Side-chain requirements of a minibinder against a 4'-phosphopantetheinyl transferase superfamily protein

The surface covered by the binder combined helices bearing exposed aromatic side chains with loops rich in arginine. It belonged to a 4'-phosphopantetheinyl transferase superfamily protein from Streptomycetaceae, and the 64-residue minibinder met it through helices 1 and 4. All structures and effects on binding described here came from computational prediction, not from experiment.

Target sequence: MGGGRPVPALLAAPGSITTRTAPVPAAARPAADAGWAPVAPAAVAERTPAGVQEAVVDCLVTHHPRLPRDRMGHRLNDAGRWLITEAVADLHGVRLSPRELARDEHRRWSVPELGLTASVAHCAAYSTVALVSGQPVGVDLQDHRDRPFAMQWLGALLGRPDGEPATMRDFAECEALIKASHIRKETFAGVRLPDWRPGWRPTNVGYLVRSADLGDGLQLALATDAPARVRWWWQPDPAAQPVRTATPTLEPAA

Starting binder: SREALERALEDFRESALEFFGDEELIERAIELIRSGRPEEISRFENPPFVRFARSFVEFLRRIL

In silico complex, binder last:
């Protein structure tokens, strides 16, 4: 449990997203409530029915600007497994090798001995891992990219009027849904995303989605099938201790 | 331009992989588009993908 790695930063004070002393100017970001849903009290829009224990999604965001895109991109599956094992060690104190992760028929990752499901995504200089007990989870990251055909097509699948294209936020939410539910094929047509708001929003396919703008158009989306509280963790690199945060703010892109 | 076509084809490939996942089918469609025979895609035994690919061909005609 504490082999070459410190106890997860559950004992560390909440802090900034970056380990540098240079602050991210508040004026360079919209209000945190516009892009991030803070950890809400149970009485907010995600209230749990009486008598049901609310699940917790741990969502860790890692910055890794020194990893070459081509190596990381070429082996993202292996890097994803490694990041899941690091998150489990940091947050649950259990060391696993990447090969000890289980994968179901829908390619969802799990840690059966801990009853956890996992999802991982990479985009730009960031990675994210979502962990939850006893329910499916999907996570996705998307930056702004010029994908005009994809956005036009997705807008049509989502039933947007008059050829209105989808956004990269919509795309991230759809990808998270696919990862949580493995909806991949033409049956994705007819999925509806309710108007965006902070927190979980029900879709018409029995899953909930939520998303946040981490800054400069980087969208993080989560999907699951039952209400859950989200605990946010920031990690300045994959080897650092994750830091609990309520409203993380990432450094602006250079 | 050739560059614009290849950027659009990469958008198509990525999107098709994410929504359909059938790499062989997707590469066959791309080859037909590159060779100037997009109409032959209508013969694929996958109506949702055919609709997707037709939408892409129409998109290409607007930008090229």
């Amino acid at each position: 449990m504490g082999g070459g790695r410190p106890v997860p930063a559950l004992l560390a004070a909440p802090g900034s997203i970056t380990t540098r002393t240079a602050p991210v100017p508040a004026a360079a970001r919209p209000a945190a409530d516009a892009g991030w849903a803070p950890v809400a009290p149970a009485a907010v829009a995600e209230r749990t029915p009486a008598g049901v224990q609310e699940a917790v999604v741990d969502c860790l965001v890692t910055h890794h600007p020194r990893l070459p895109r081509d190596r990381m991109g070429h082996r993202l599956n292996d890097a994803g497994r490694w990041l899941i094992t690091e998150a489990v060690a940091d947050l649950h104190g259990v060391r696993l090798s990447p090969r000890e992760l289980a994968r179901d028929e829908h390619r969802r990752w799990s840690v059966p001995e801990l009853g956890l499901t996992a999802s991982v995504a990479h985009c730009a200089a960031y990675s994210t891992v979502a962990l939850v007990s006893g329910q499916p989870v999907g996570v996705d990251l998307q930056d702004h990219r010029d994908r005009p055909f994809a956005m036009q097509w997705l807008g049509a699948l989502l039933g947007r009027p008059d050829g209105e294209p989808a956004t990269m936020r919509d795309f991230a939410e759809c990808e998270a849904l696919i990862k949580a539910s493995h909806i991949r094929k033409e049956t994705f047509a007819g999925v509806r995303l309710p108007d965006w708001r902070p927190g979980w929003r029900p879709t018409n396919v029995g899953y909930l989605v939520r998303s946040a703008d981490l800054g400069d158009g980087l969208q993080l989306a989560l999907a699951t099938d039952a209400p859950a509280r989200v605990r946010w963790w920031w990690q300045p690199d994959p080897a650092a201790q994750p830091v609990r945060t309520a409203t993380p703010t990432l450094e602006p892109a250079a | 331009s050739r560059e614009a076509l290849e950027r659009a084809l990469e958008d198509f490939r990525e999107s098709a992989l994410e929504f359909f996942g059938d790499e062989e089918l997707i590469e066959r469609a791309i080859e037909l588009i590159r060779s100037g025979r997009p109409e032959e895609i209508s013969r694929f035994e996958n109506p949702p993908f055919v609709r997707f690919a037709r939408s892409f061909v129409e998109f290409l005609r607007r930008i090229l």

Each variant was built on the current lead, initially the starting binder, and compared with it. Mutations always refer to the binder.

(1) F59A shortened a helix 4 residue that had rested against target P148 and F149. Carrying it, the binder was predicted to interact far more weakly than the current lead. No reliable pose emerged, probably because a methyl group could not cover the nonpolar patch that the ring had buried.

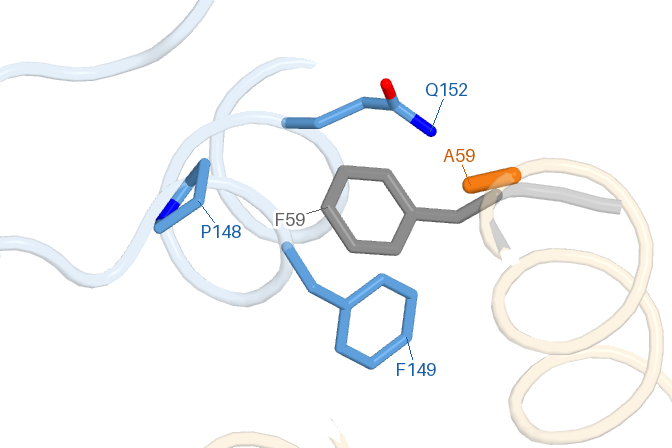
F59A overlaid on the lead's pose near P148, F149 and Q152, with the old side chain gray, the new one orange and target residues blue. These views use one predicted model apiece and draw its polar contacts as dashes; only those that persist from model to model count as bonds in the text.

(2) D11L replaced a helix 1 aspartate that had touched target R147 and F149 and hydrogen-bonded to the backbone of F149 and A150. With leucine in place, predicted binding fell sharply. The binder could not be placed confidently, which suggested that those hydrogen bonds, impossible for a leucine side chain, had anchored it.

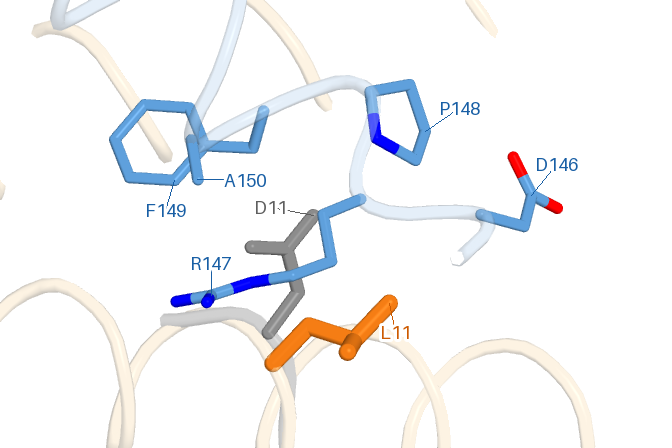
D11L overlaid on the lead's pose beside target R147, F149 and A150.

(3) F56L altered a helix 4 residue lying against target F149. The expected effect on affinity was detrimental. The pose became uncertain; leucine, although hydrophobic, presumably lacked the reach and flat face of the ring.

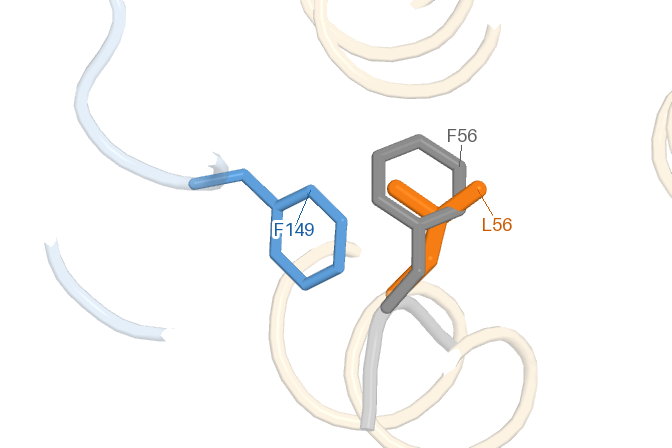
F56L overlaid on the lead's pose beside target F149.

(4) F52M exchanged another helix 4 phenylalanine, which had contacted target F149 and W153. The mutation was predicted to strengthen binding and entered the current lead. Methionine kept both partners, so the contacts alone did not explain the gain, though its flexible chain may have fitted the two rings more comfortably.

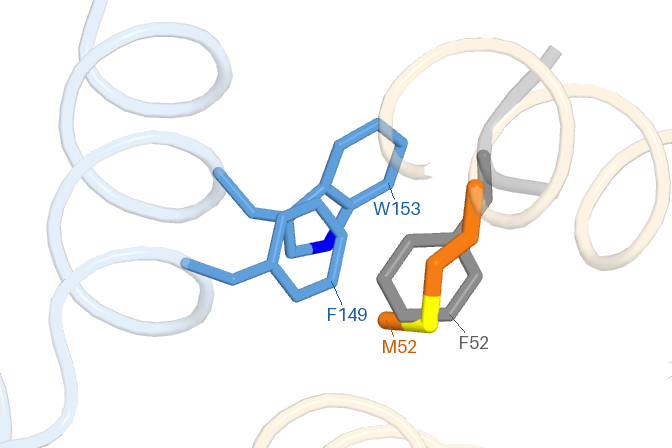
F52M with target F149 and W153.

(5) F19Y added a hydroxyl to a helix 1 ring that, in the current lead, touched target W153, L157 and K185. The model indicated severely impaired binding. It found no dependable pose, perhaps because the site offered the hydroxyl neither room nor a partner.

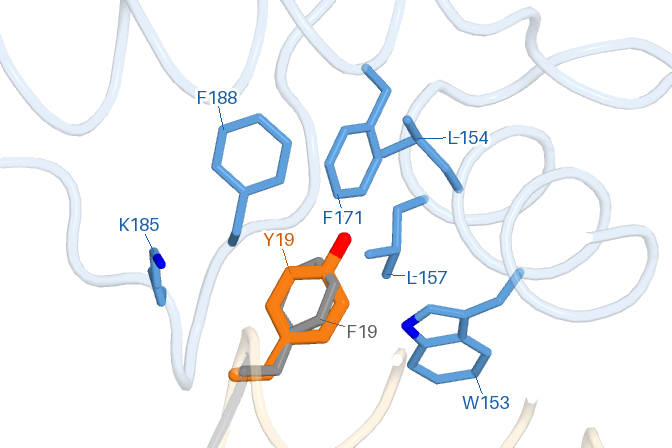
F19Y overlaid on the lead's pose near target W153, L157 and K185.

(6) F12I put a branched aliphatic residue in helix 1 where a ring had met target F149. For this variant, the interface was predicted to bind much worse. No convincing arrangement remained, suggesting that hydrophobicity without the ring's shape was insufficient.

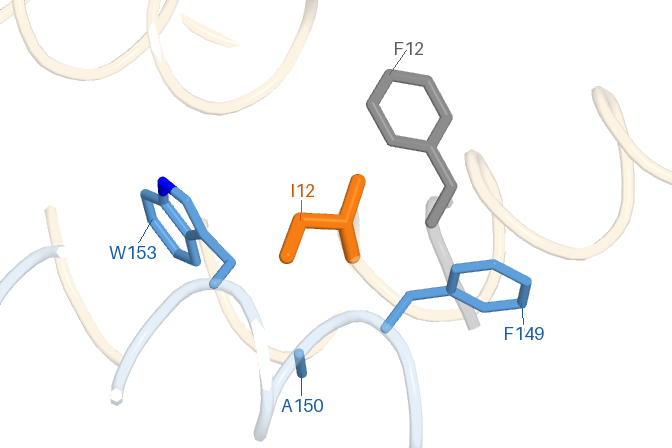
F12I with target F149, A150 and W153.

(7) S15W enlarged a helix 1 serine that had hydrogen-bonded to target R147 and touched F149. Carrying tryptophan, the binder formed a weaker predicted interaction than the current lead. The indole reached target A150, W153, L154 and F171, but the hydrogen bond vanished and the pose shifted. Binder R7 and A8 now met target F149, while F12 and M52 lost it. The new packing apparently did not repay this displacement.

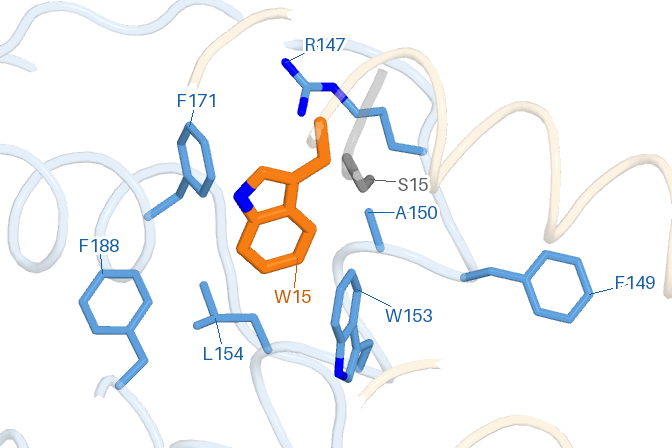
S15W among target R147, A150, W153, L154 and F171.

(8) F12E introduced a carboxylate in place of the helix 1 ring that contacted target F149. With it, computed binding dropped steeply. The pose was again unresolved. Charge would suit an aromatic neighbor poorly, but since isoleucine had fared similarly, loss of the ring was the simpler explanation.

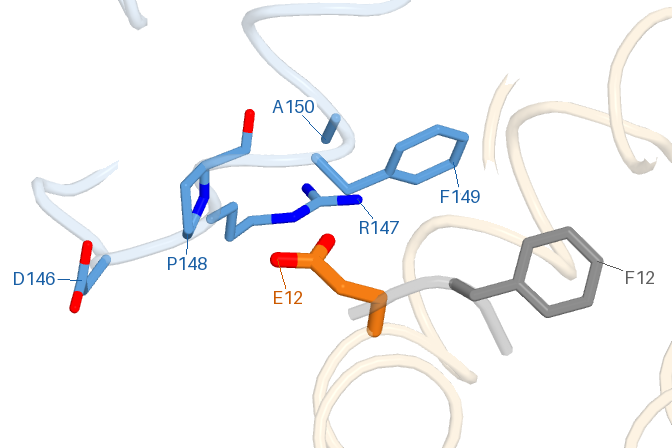
F12E overlaid on the lead's pose near target R147, F149 and A150.

(9) F19W placed a larger aromatic at the position touching target W153, L157 and K185. The predicted effect on affinity was strongly detrimental. No trustworthy pose was obtained, consistent with a site too tight for an indole.

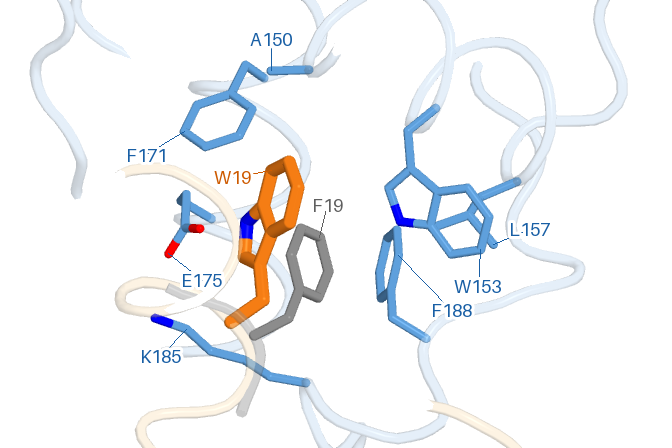
F19W overlaid on the lead's pose near target W153, L157 and K185.

(10) S15T added a methyl group to the serine that bonded to target R147 and touched F149. The prediction was that it strengthened binding, and it joined F52M in the current lead. Threonine preserved both interactions and also met target A150, although binder F19 lost contact with K185. The methyl probably filled a small gap while leaving the hydroxyl in position.

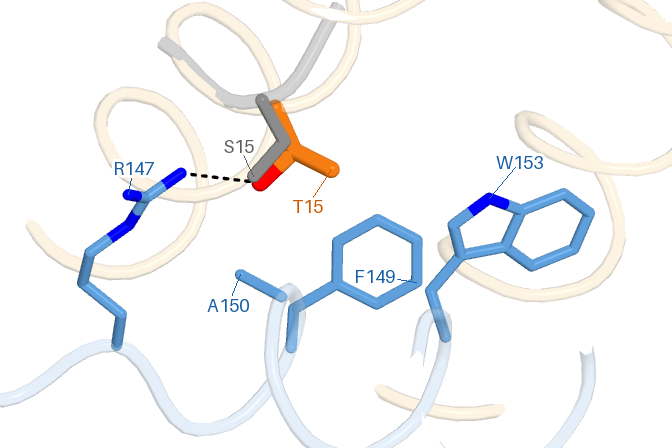
S15T with target R147, F149 and A150.

(11) F19W was next made in the threonine-containing lead, where F19 lay against target W153 and L157. The model returned greatly impaired binding. Tryptophan contacted target F171 and K185 and hydrogen-bonded to E175, but the binder moved: F12 lost target F149, and T15 lost both F149 and A150. Accommodating the larger ring seemed to cost more than its hydrogen bond supplied.

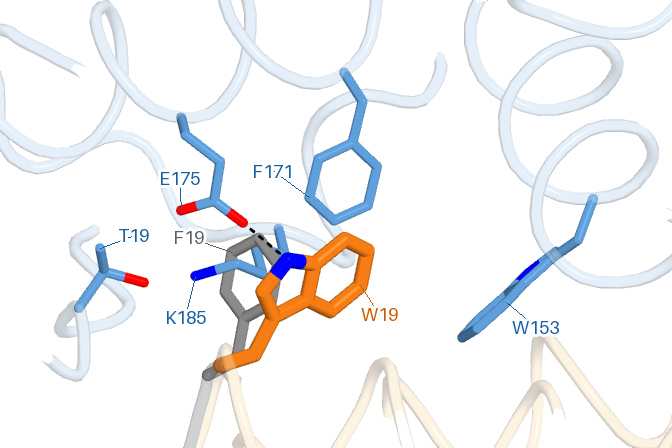
F19W with target W153, F171, E175 and K185, the old binder overlaid on the new pose.

(12) R51K changed a helix 4 arginine that had only grazed target W153. For this variant, the interface was predicted to bind about the same, and the mutation was not retained. Lysine did lie against W153, but this exchange of one long cation for another apparently mattered little.

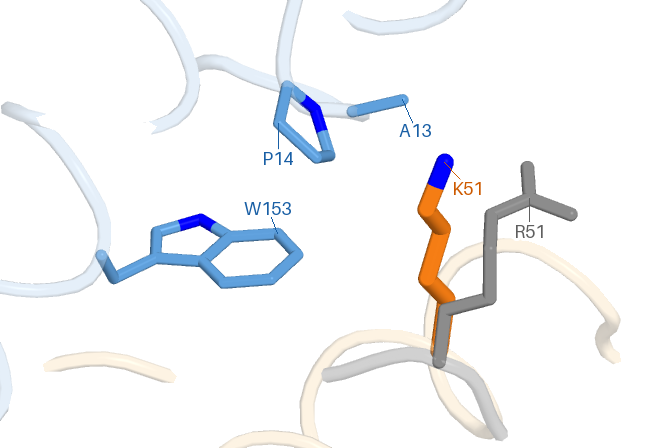
R51K beside target W153.

(13) R62E reversed the charge of a helix 4 residue that had hydrogen-bonded to target Q152. Carrying glutamate, the binder formed a stronger predicted interaction, and this variant became the current lead. E62 scarcely reached Q152, so its own contacts did not explain the result. Elsewhere, binder E14 gained a salt bridge to target R69, T15 exchanged F149 for W153, F19 exchanged L157 for F171, and S55 lost W153. A more negative binder may have suited the arginine-rich surface.

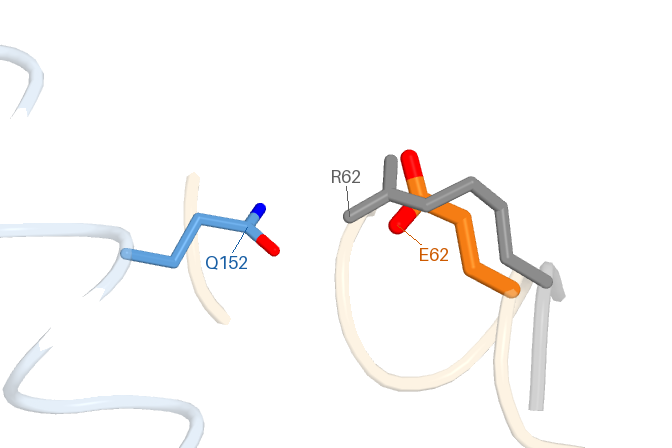
R62E beside target Q152.

(14) F19Q substituted a polar amide for the ring, by then surrounded by target W153, F171, K185 and F188. With glutamine in place, predicted binding fell markedly. No pose could be assigned with confidence, presumably because an amide complemented this largely aromatic pocket poorly.

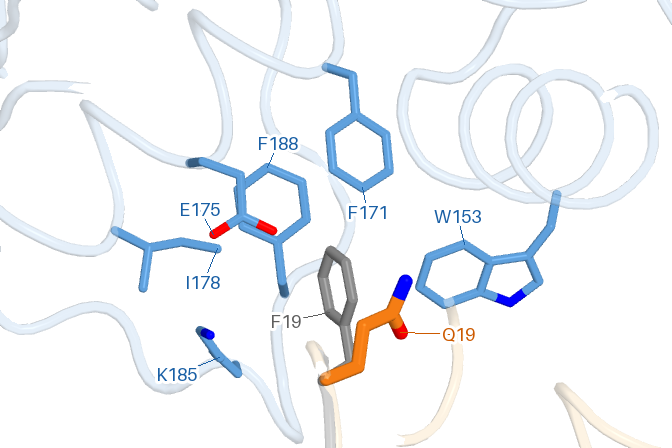
F19Q overlaid on the lead's pose among target W153, F171, K185 and F188.

(15) T15S restored serine where threonine had bonded to target R147 and touched A150 and W153. The computed effect on affinity was detrimental. The hydrogen bond survived, but both packing contacts disappeared, as did the salt bridge from binder E14 to R147. A new contact between binder P48 and target E186 evidently did not compensate, supporting a role for the methyl group.

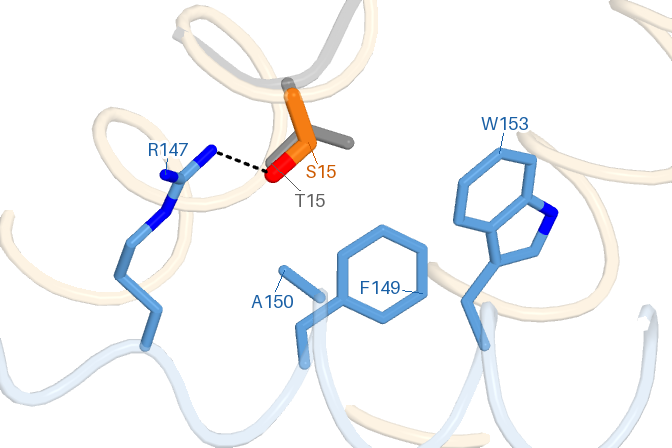
T15S with target R147, A150 and W153.

(16) F19G removed the side chain that contacted target W153, F171, K185 and F188. It was predicted to weaken binding greatly. Glycine made no persistent contact, and the pose shifted, separating binder F12 from target F149 and E14 from R69. Emptying the pocket was the likely cause, perhaps compounded by glycine's poor helix propensity.

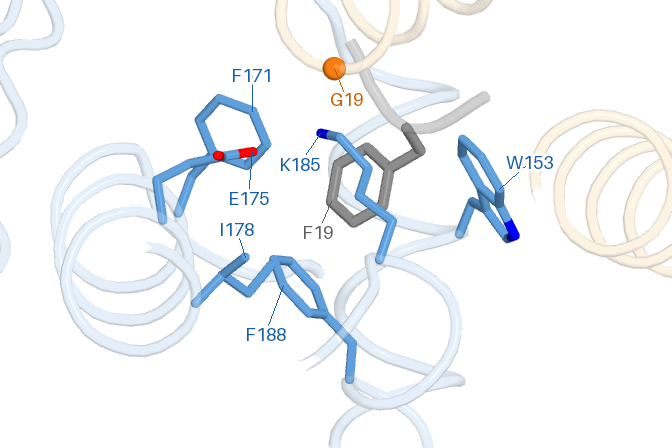
F19G with target W153, F171, K185 and F188.

The best design overall was that of variant 13, combining F52M, S15T and R62E. It had a confidently modelled interface and was predicted to bind far better than the starting binder.

Final binder: SREALERALEDFRETALEFFGDEELIERAIELIRSGRPEEISRFENPPFVRMARSFVEFLREIL

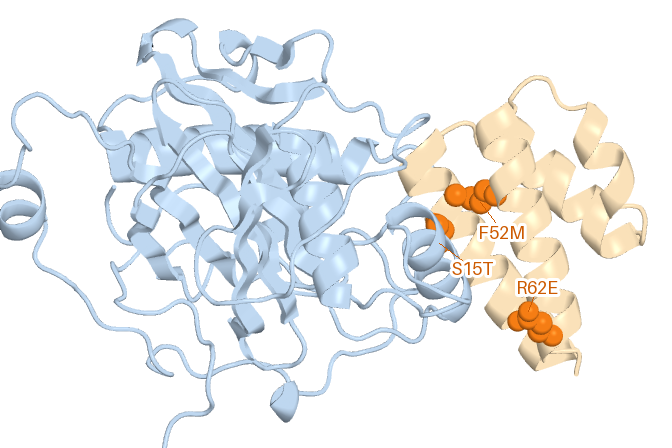
The final complex, with the target pale blue, the binder pale orange and side chains differing from the start as orange spheres.

Taken together, the predictions favored nonpolar cover of target F149, with phenylalanine at binder positions 12, 56 and 59 and methionine at 52, which also reached W153. At position 19, facing target W153, F171, K185 and F188, phenylalanine surpassed every larger, smaller or more polar replacement tried.

Among polar residues, the predictions favored aspartate at 11, bonded to the target backbone at F149 and A150, and threonine at 15, offering a hydroxyl to R147 and a methyl for packing. Binder E14 and E18 formed salt bridges with the target's arginines, although neither was varied. At the margin, glutamate was preferred to arginine at 62, while 51 accepted either arginine or lysine. The changes to avoid, by these predictions, were trimming the rings at 12, 19, 56 or 59, giving up the hydrogen bonds of D11, and adding enough bulk at 15 or 19 to displace the binder.